# Side-chain changes in a nanobody against a Streptomyces STAS domain

The target is a STAS domain-containing protein from Streptomyces: MDATEPIVLVVRGRLAMADTARLCEELTVQITTRGAADGTGAIGEAICDVGGLVRPDLVAVNTLARLHLTARRHGLRLRLRGADRELHLLLGLVGLSVLAEEARP

The starting nanobody, numbered sequentially along its chain, is: QVQLQESGGGLVQAGGSLRLTCALSERIFRFNALGWFRQPPGKEREFVASLRLANGDTHYTDSVKGRFTISRDNAENTLYLQMNSLKTEDTAVYYCAAQVKITVDPRDEFDYWGQGTQVTVSS

The two are predicted to dock like this:
Amino acid sequence: MDATEPIVLVVRGRLAMADTARLCEELTVQITTRGAADGTGAIGEAICDVGGLVRPDLVAVNTLARLHLTARRHGLRLRLRGADRELHLLLGLVGLSVLAEEARP
Amino acid sequence: QVQLQESGGGLVQAGGSLRLTCALSERIFRFNALGWFRQPPGKEREFVASLRLANGDTHYTDSVKGRFTISRDNAENTLYLQMNSLKTEDTAVYYCAAQVKITVDPRDEFDYWGQGTQVTVSS
């Protein structure tokens, strides 16, 4: 596994407030661990697959916002995969629609 | 390519102990979690234990809690499962597994698997 592979987070079911801190902690550890091992510092991407998210709500939006900020603090771009129309619209209302844009080949 | 290779299985009497070893082909800190699963005869593969590398947290299925211990050796790229007070129902093929993806439930979405090692507990 090399430094060019994105960090992937997978969300299934409903998100709880306790999940927010844990997911951000794990993302931070993966970012710092990969940076230390590879020594590059190149800007990369993290992908959050939300196709399994049940009932997007305020907790889900808050979690995604915090993951976005965590990634951005470390120079990574967070992208969503599998966001439905409702989640996309909710993200747009809070100024996070950039997360729902799909990467083009 | 990530490869996992289990060893340490065998035949043991009930009440006995075994230590399973899993050799990893990649540096251990590249993973989010490491775990052990088992498949009893005629049953589906089931979760046994996991270790989250970010903070060292461990999780165990209820039937092995207090009897099994998951651990690792970062320098040797090795995961262990110490199995004490073995019971006949612990008879299964045991698999080690590695998770790269970050998941809401650390027991979900293991990406890489070993080939398995047989543990047989006789009465």

All structures and binding effects described here are computed rather than measured, and may be mistaken.

(1) With E26I and F29P in CDR1 and V100G in CDR3, affinity for the target is predicted to increase. The binder's E26 loses its hydrogen bond to the backbone of target M1, and P29 only grazes the helix where F29 rested on target T33 and A37. The binder's F31 takes over from V100, lying against target M1 and hydrogen-bonding through its backbone to Q30. Proline and glycine may let the loops settle differently, but no single change can be credited. This mutant becomes the current lead.

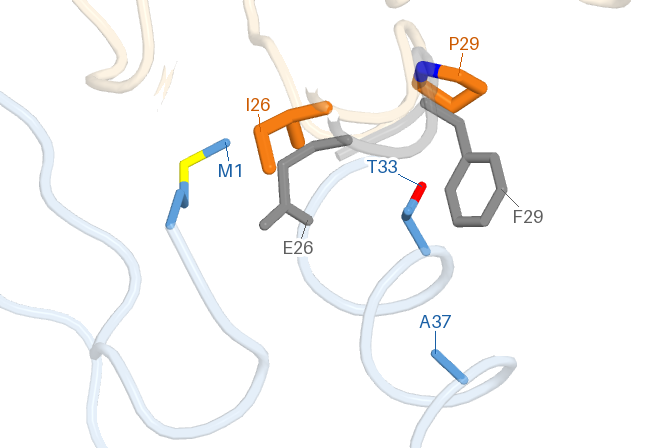
F29P and E26I near target M1, T33 and A37, with old side chains gray, new ones orange and target residues blue. Dashes in these pictures mark polar contacts in a single prediction; a bond that most other predictions lack is treated as absent in the text.

(2) It would seem that N32I (CDR1), R52F (CDR2) and V104A (CDR3) leave predicted affinity far lower, with no reliable bound structure. In the current lead, N32 only brushes the target helix, R52 forms a salt bridge with target E26, and V104 lies against target V11. The mutant removes a charge and shrinks a hydrophobic side chain at once, so the cause is unresolved.

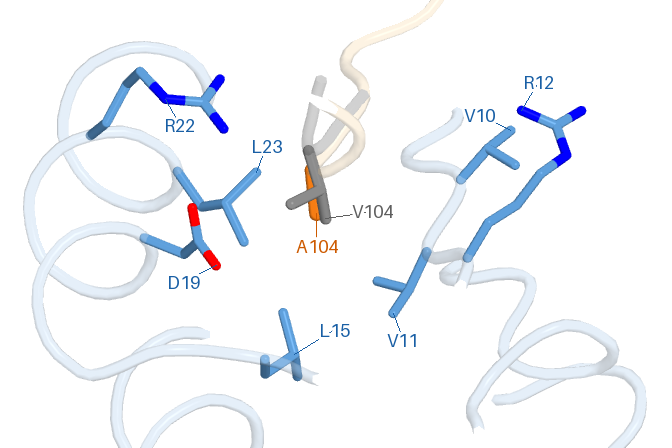
V104A among target V11, L15, D19, R22 and L23.

(3) As a variant of the current lead, the mutant with P29T, R52Y and I102F is predicted to be a much weaker binder, and its placement is uncertain. Binder I102, in CDR3, ordinarily makes backbone hydrogen bonds with V8 and V10 of a target strand, while its side chain nestles among L9 and the helical E26, L27 and Q30. A phenyl ring may be too bulky there, although the other changes could also be responsible.

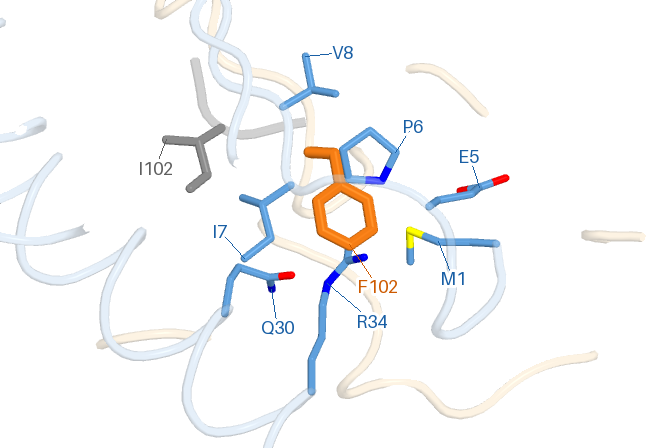
I102F, laid onto the earlier design's pose, near target I7, V8 and Q30.

(4) The next mutant carries I102V and E109D, both in CDR3, and is predicted to bind far more loosely than the current lead, without a dependable binding mode. Each change removes just one carbon. Valine may underfill the space beside target L9 and L27, and aspartate may fall short of target R12, with which E109 forms a salt bridge. The two effects cannot be separated.

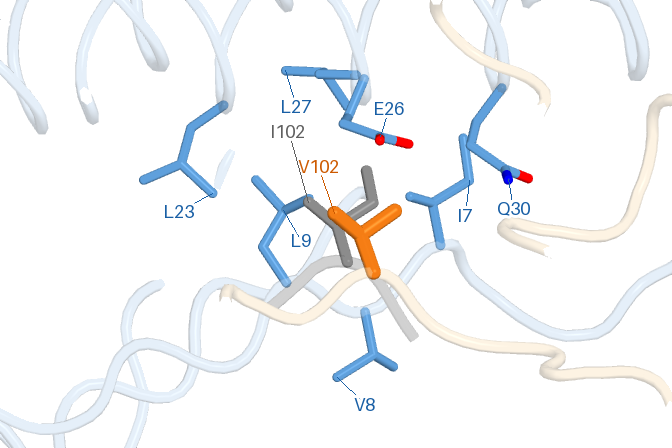
I102V among target L9, L23, E26, L27 and Q30.

(5) I102D alone appears, in the prediction, to impair binding severely, leaving no credible complex. It puts a carboxylate where isoleucine meets the target's L9 and L27, close to the acidic E26. Burying a charge is costly, and this isolated change suggests that the site needs a nonpolar side chain.

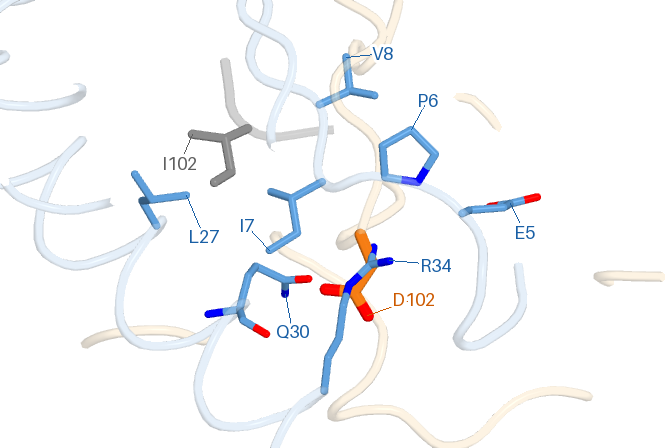
I102D, laid onto the earlier design's pose, near target I7, V8, L27 and Q30.

(6) The model suggests that I102W with V104F leaves affinity far lower than before, and it cannot place the nanobody reliably. Both original residues are compact, branched side chains lying along the target's L9 to V11 stretch. Large rings may crowd this segment and prevent the backbones from pairing, so hydrophobicity alone seems insufficient.

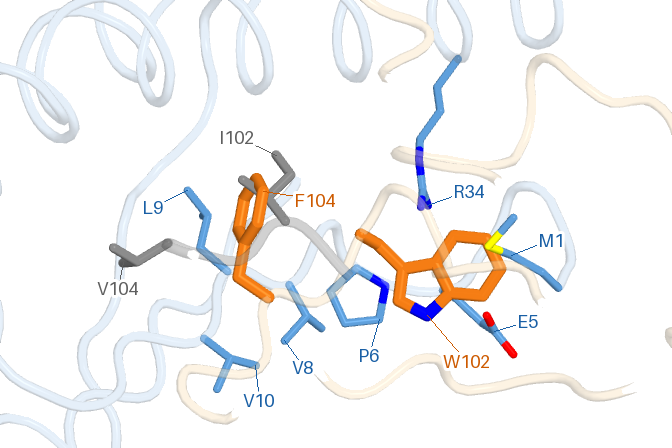
I102W and V104F, laid onto the earlier design's pose, near target V8, L9 and V10.

(7) Given F31W (CDR1), N55F (CDR2) and T103I (CDR3), affinity is expected to decrease. F55 gains contact with target R22 and E25, and V104 with target L23. However, W31 lacks the contact with target M1 and the hydrogen bond to Q30 that F31 had, and the backbone at binder positions 103 and 104 no longer hydrogen-bonds to target R22. The added nonpolar contact apparently fails to offset these losses.

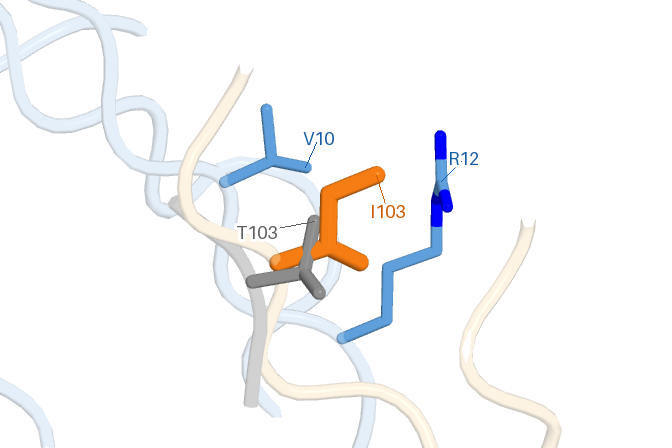
T103I beside target V10 and R12.

(8) It would seem that F31Y leaves predicted affinity about where it was. Tyrosine gives up the contact with target M1 and only skims Q30. Elsewhere, binder T103 gains a hydrogen bond to the backbone of target V10, R52 settles against target E26, and V104 trades target V11 for D19. These shifts may balance, and the M1 contact seems dispensable. The change is not retained.

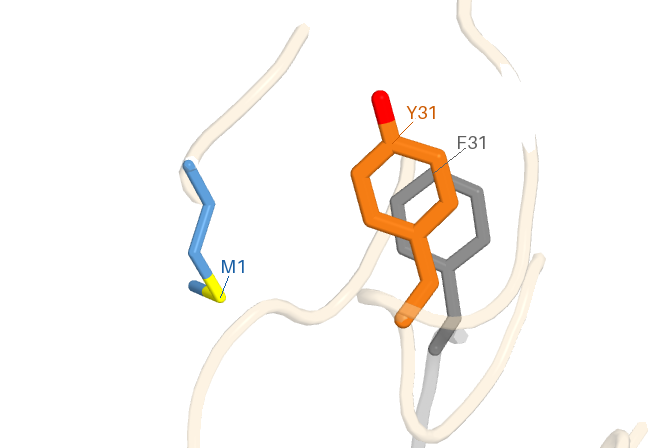
F31Y near target M1.

(9) Relative to the current lead, the mutant with A54D and I102T is computed to be a far weaker binder, with no trustworthy docking position. Binder A54, in CDR2, sits against target E26 and V29, where aspartate would face an acidic stretch of helix. Threonine keeps the branching of I102 but brings a hydroxyl into a largely nonpolar site. Either mismatch could explain the result.

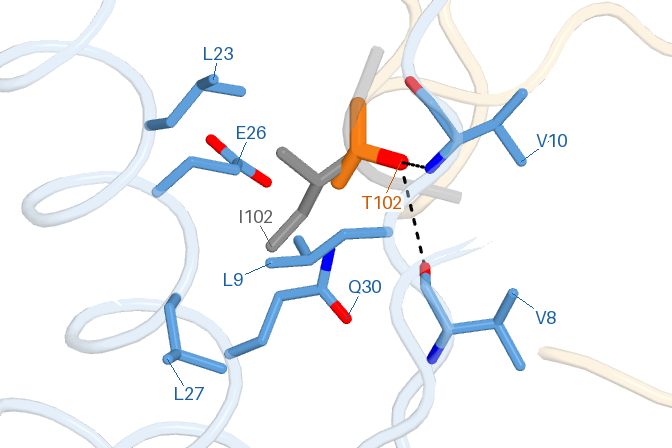
I102T among target L9, L23, E26, L27 and Q30.

(10) F31W, R52D and A54Y are evaluated together, and the mutant is predicted to bind much more loosely, with its position on the target unresolved. R52D turns the binder's salt bridge with target E26 into a likely repulsion. The larger rings at 31 and 54 may also fit poorly near target M1 and V29, respectively, but no change is isolated.

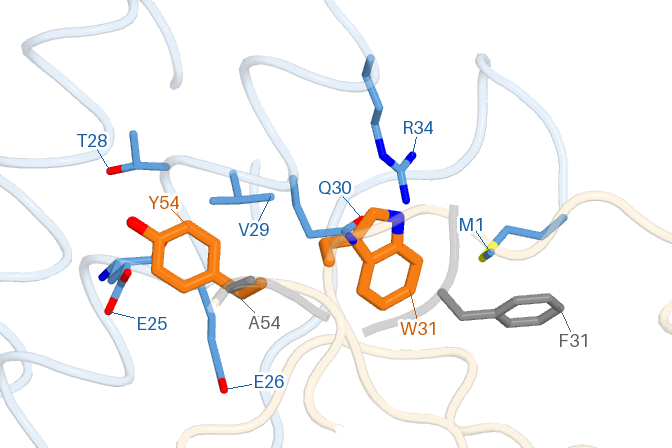
A54Y and F31W, laid onto the earlier design's pose, near target M1, E26, V29 and Q30.

(11) P29S, N32Q and V104W together appear to impair modelled binding greatly, and no convincing complex emerges. Binder P29 and N32 have only glancing contact with the target, whereas V104 rests on target V11 and hydrogen-bonds through its backbone to R22. An oversized tryptophan is therefore a plausible cause, though losing the rigid proline could also matter.

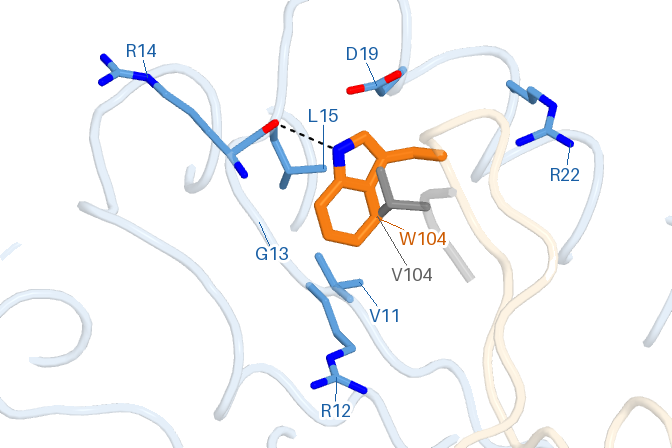
V104W among target V11, R12, L15, D19 and R22.

(12) The model suggests that Q99R with T103V, both in CDR3, leaves affinity higher than before. Neither glutamine nor arginine at 99 touches the target steadily, V103 keeps the backbone hydrogen bond to target R22, and binder K101 loses contact with target V10. These contacts do not explain the gain, although valine's preference for extended backbones might help. Both changes pass into the current lead.

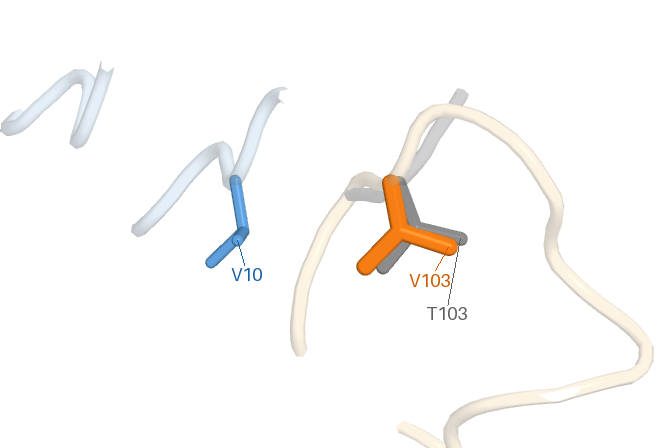
T103V beside target V10.

(13) With K101P, affinity is predicted to fall sharply, and the bound arrangement becomes uncertain. Binder K101 lies against target V8, immediately before the strand-pairing I102. Proline removes the long side chain and restricts the backbone, probably disturbing the extended shape that CDR3 needs here.

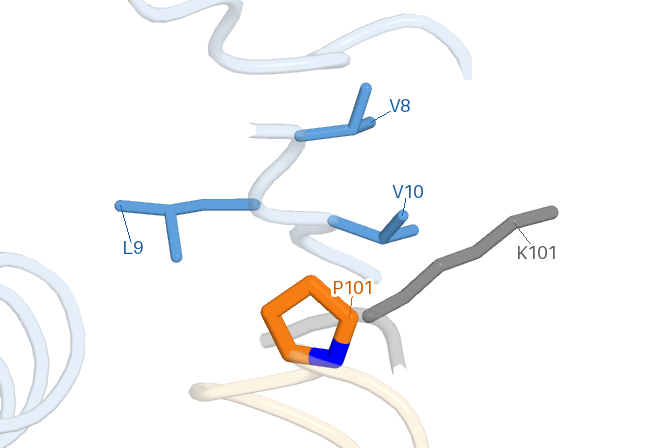
K101P beside target V8, L9 and V10.

(14) It would seem that D108E, in CDR3, leaves predicted affinity higher. Aspartate has no lasting target contact, whereas glutamate joins binder E109 in forming a salt bridge with R12, in a target loop. The extra methylene presumably supplies the reach. Binder N32 also gains a hydrogen bond to target Q30, while binder R30 loses one to the backbone of target D2. The change joins the current lead.

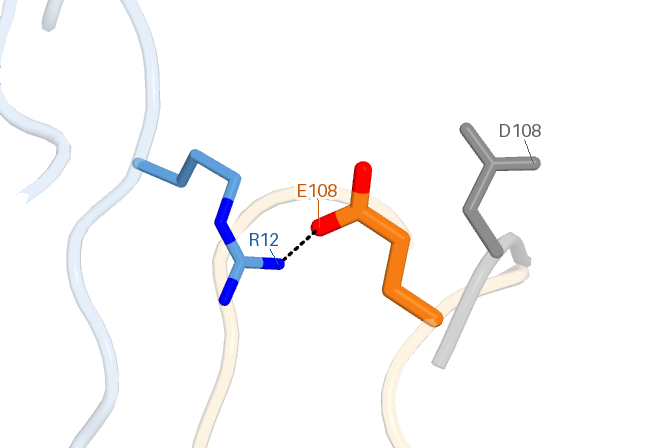
D108E beside target R12.

(15) As a variant of the current lead, the mutant with P29I and F31L is expected to be a weaker binder. Isoleucine, like proline, only grazes target T33. Leucine loses the contact that F31 makes with target M1, and binder N32 loses its hydrogen bond to target Q30. Since F31Y gives up M1 without a predicted penalty, altered CDR1 shape may matter more than that contact.

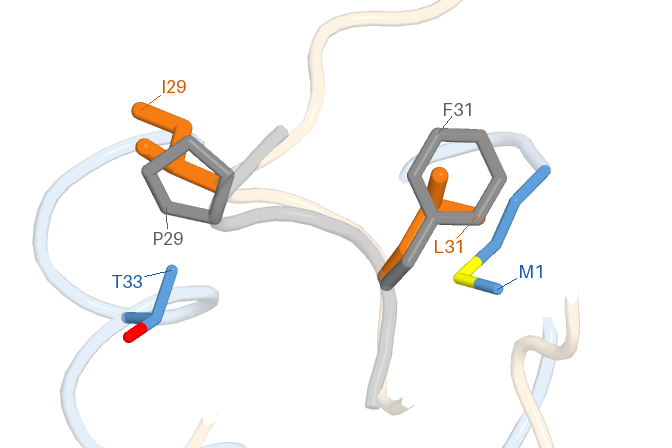
P29I and F31L near target M1 and T33.

(16) The mutant with N32T, R52F and A54R is predicted to bind about as tightly as the current lead. T32 rests against target Q30 instead of hydrogen-bonding to it. F52 loses the salt bridge with target E26, but R54 forms one with target E25 and lies along R22 and E26. Binder P29 and R30 also gain hydrogen bonds, while V104 leaves target L23. R52 is thus replaceable in this setting, perhaps because another arginine serves the acidic helix. These changes are not retained.

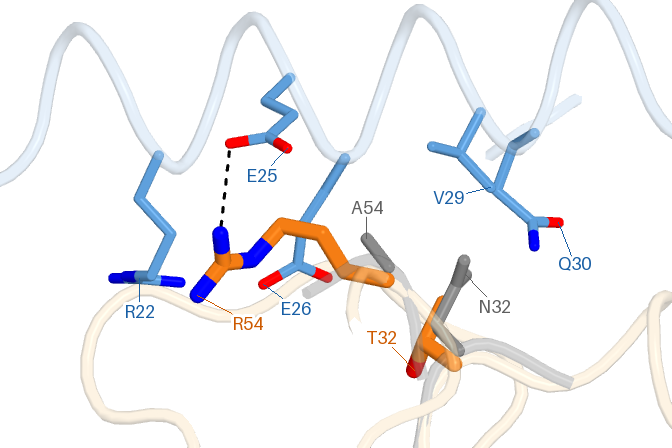
A54R and N32T near target R22, E25, E26, V29 and Q30.

The best design overall is mutant 14, which carries E26I, F29P, Q99R, V100G, T103V and D108E. It has a confidently modelled interface and is predicted to bind far better than the starting nanobody.

Its sequence is: QVQLQESGGGLVQAGGSLRLTCALSIRIPRFNALGWFRQPPGKEREFVASLRLANGDTHYTDSVKGRFTISRDNAENTLYLQMNSLKTEDTAVYYCAARGKIVVDPREEFDYWGQGTQVTVSS

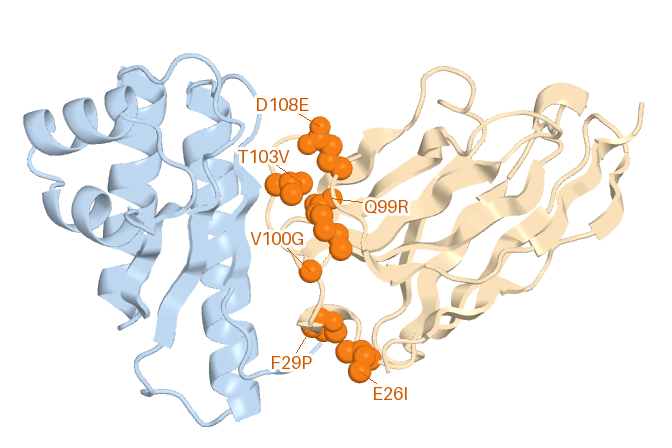
The final complex, with the target pale blue, the binder pale orange and side chains that differ from the start as orange spheres.

The predictions favor a binder whose CDR3 pairs with the target strand at V8 and V10 and places I102 against target L9, E26 and L27. Every mutant replacing this isoleucine fares far worse, although only aspartate is tested alone. Around it, they favor lysine over proline at 101 and compact valines at 103 and 104, near target R22 and L23. Glutamates at binder positions 108 and 109 suit target R12, and a CDR2 arginine, at 52 or alternatively 54, suits the target's acidic E25 and E26. CDR1 contributes more lightly, with proline at 29, phenylalanine or tyrosine at 31, and N32 near target Q30. The features to avoid are charge at 102 and proline at 101 and, on the less certain evidence of combined changes, large rings at 102 or 104 and acidic CDR2 residues facing the helix.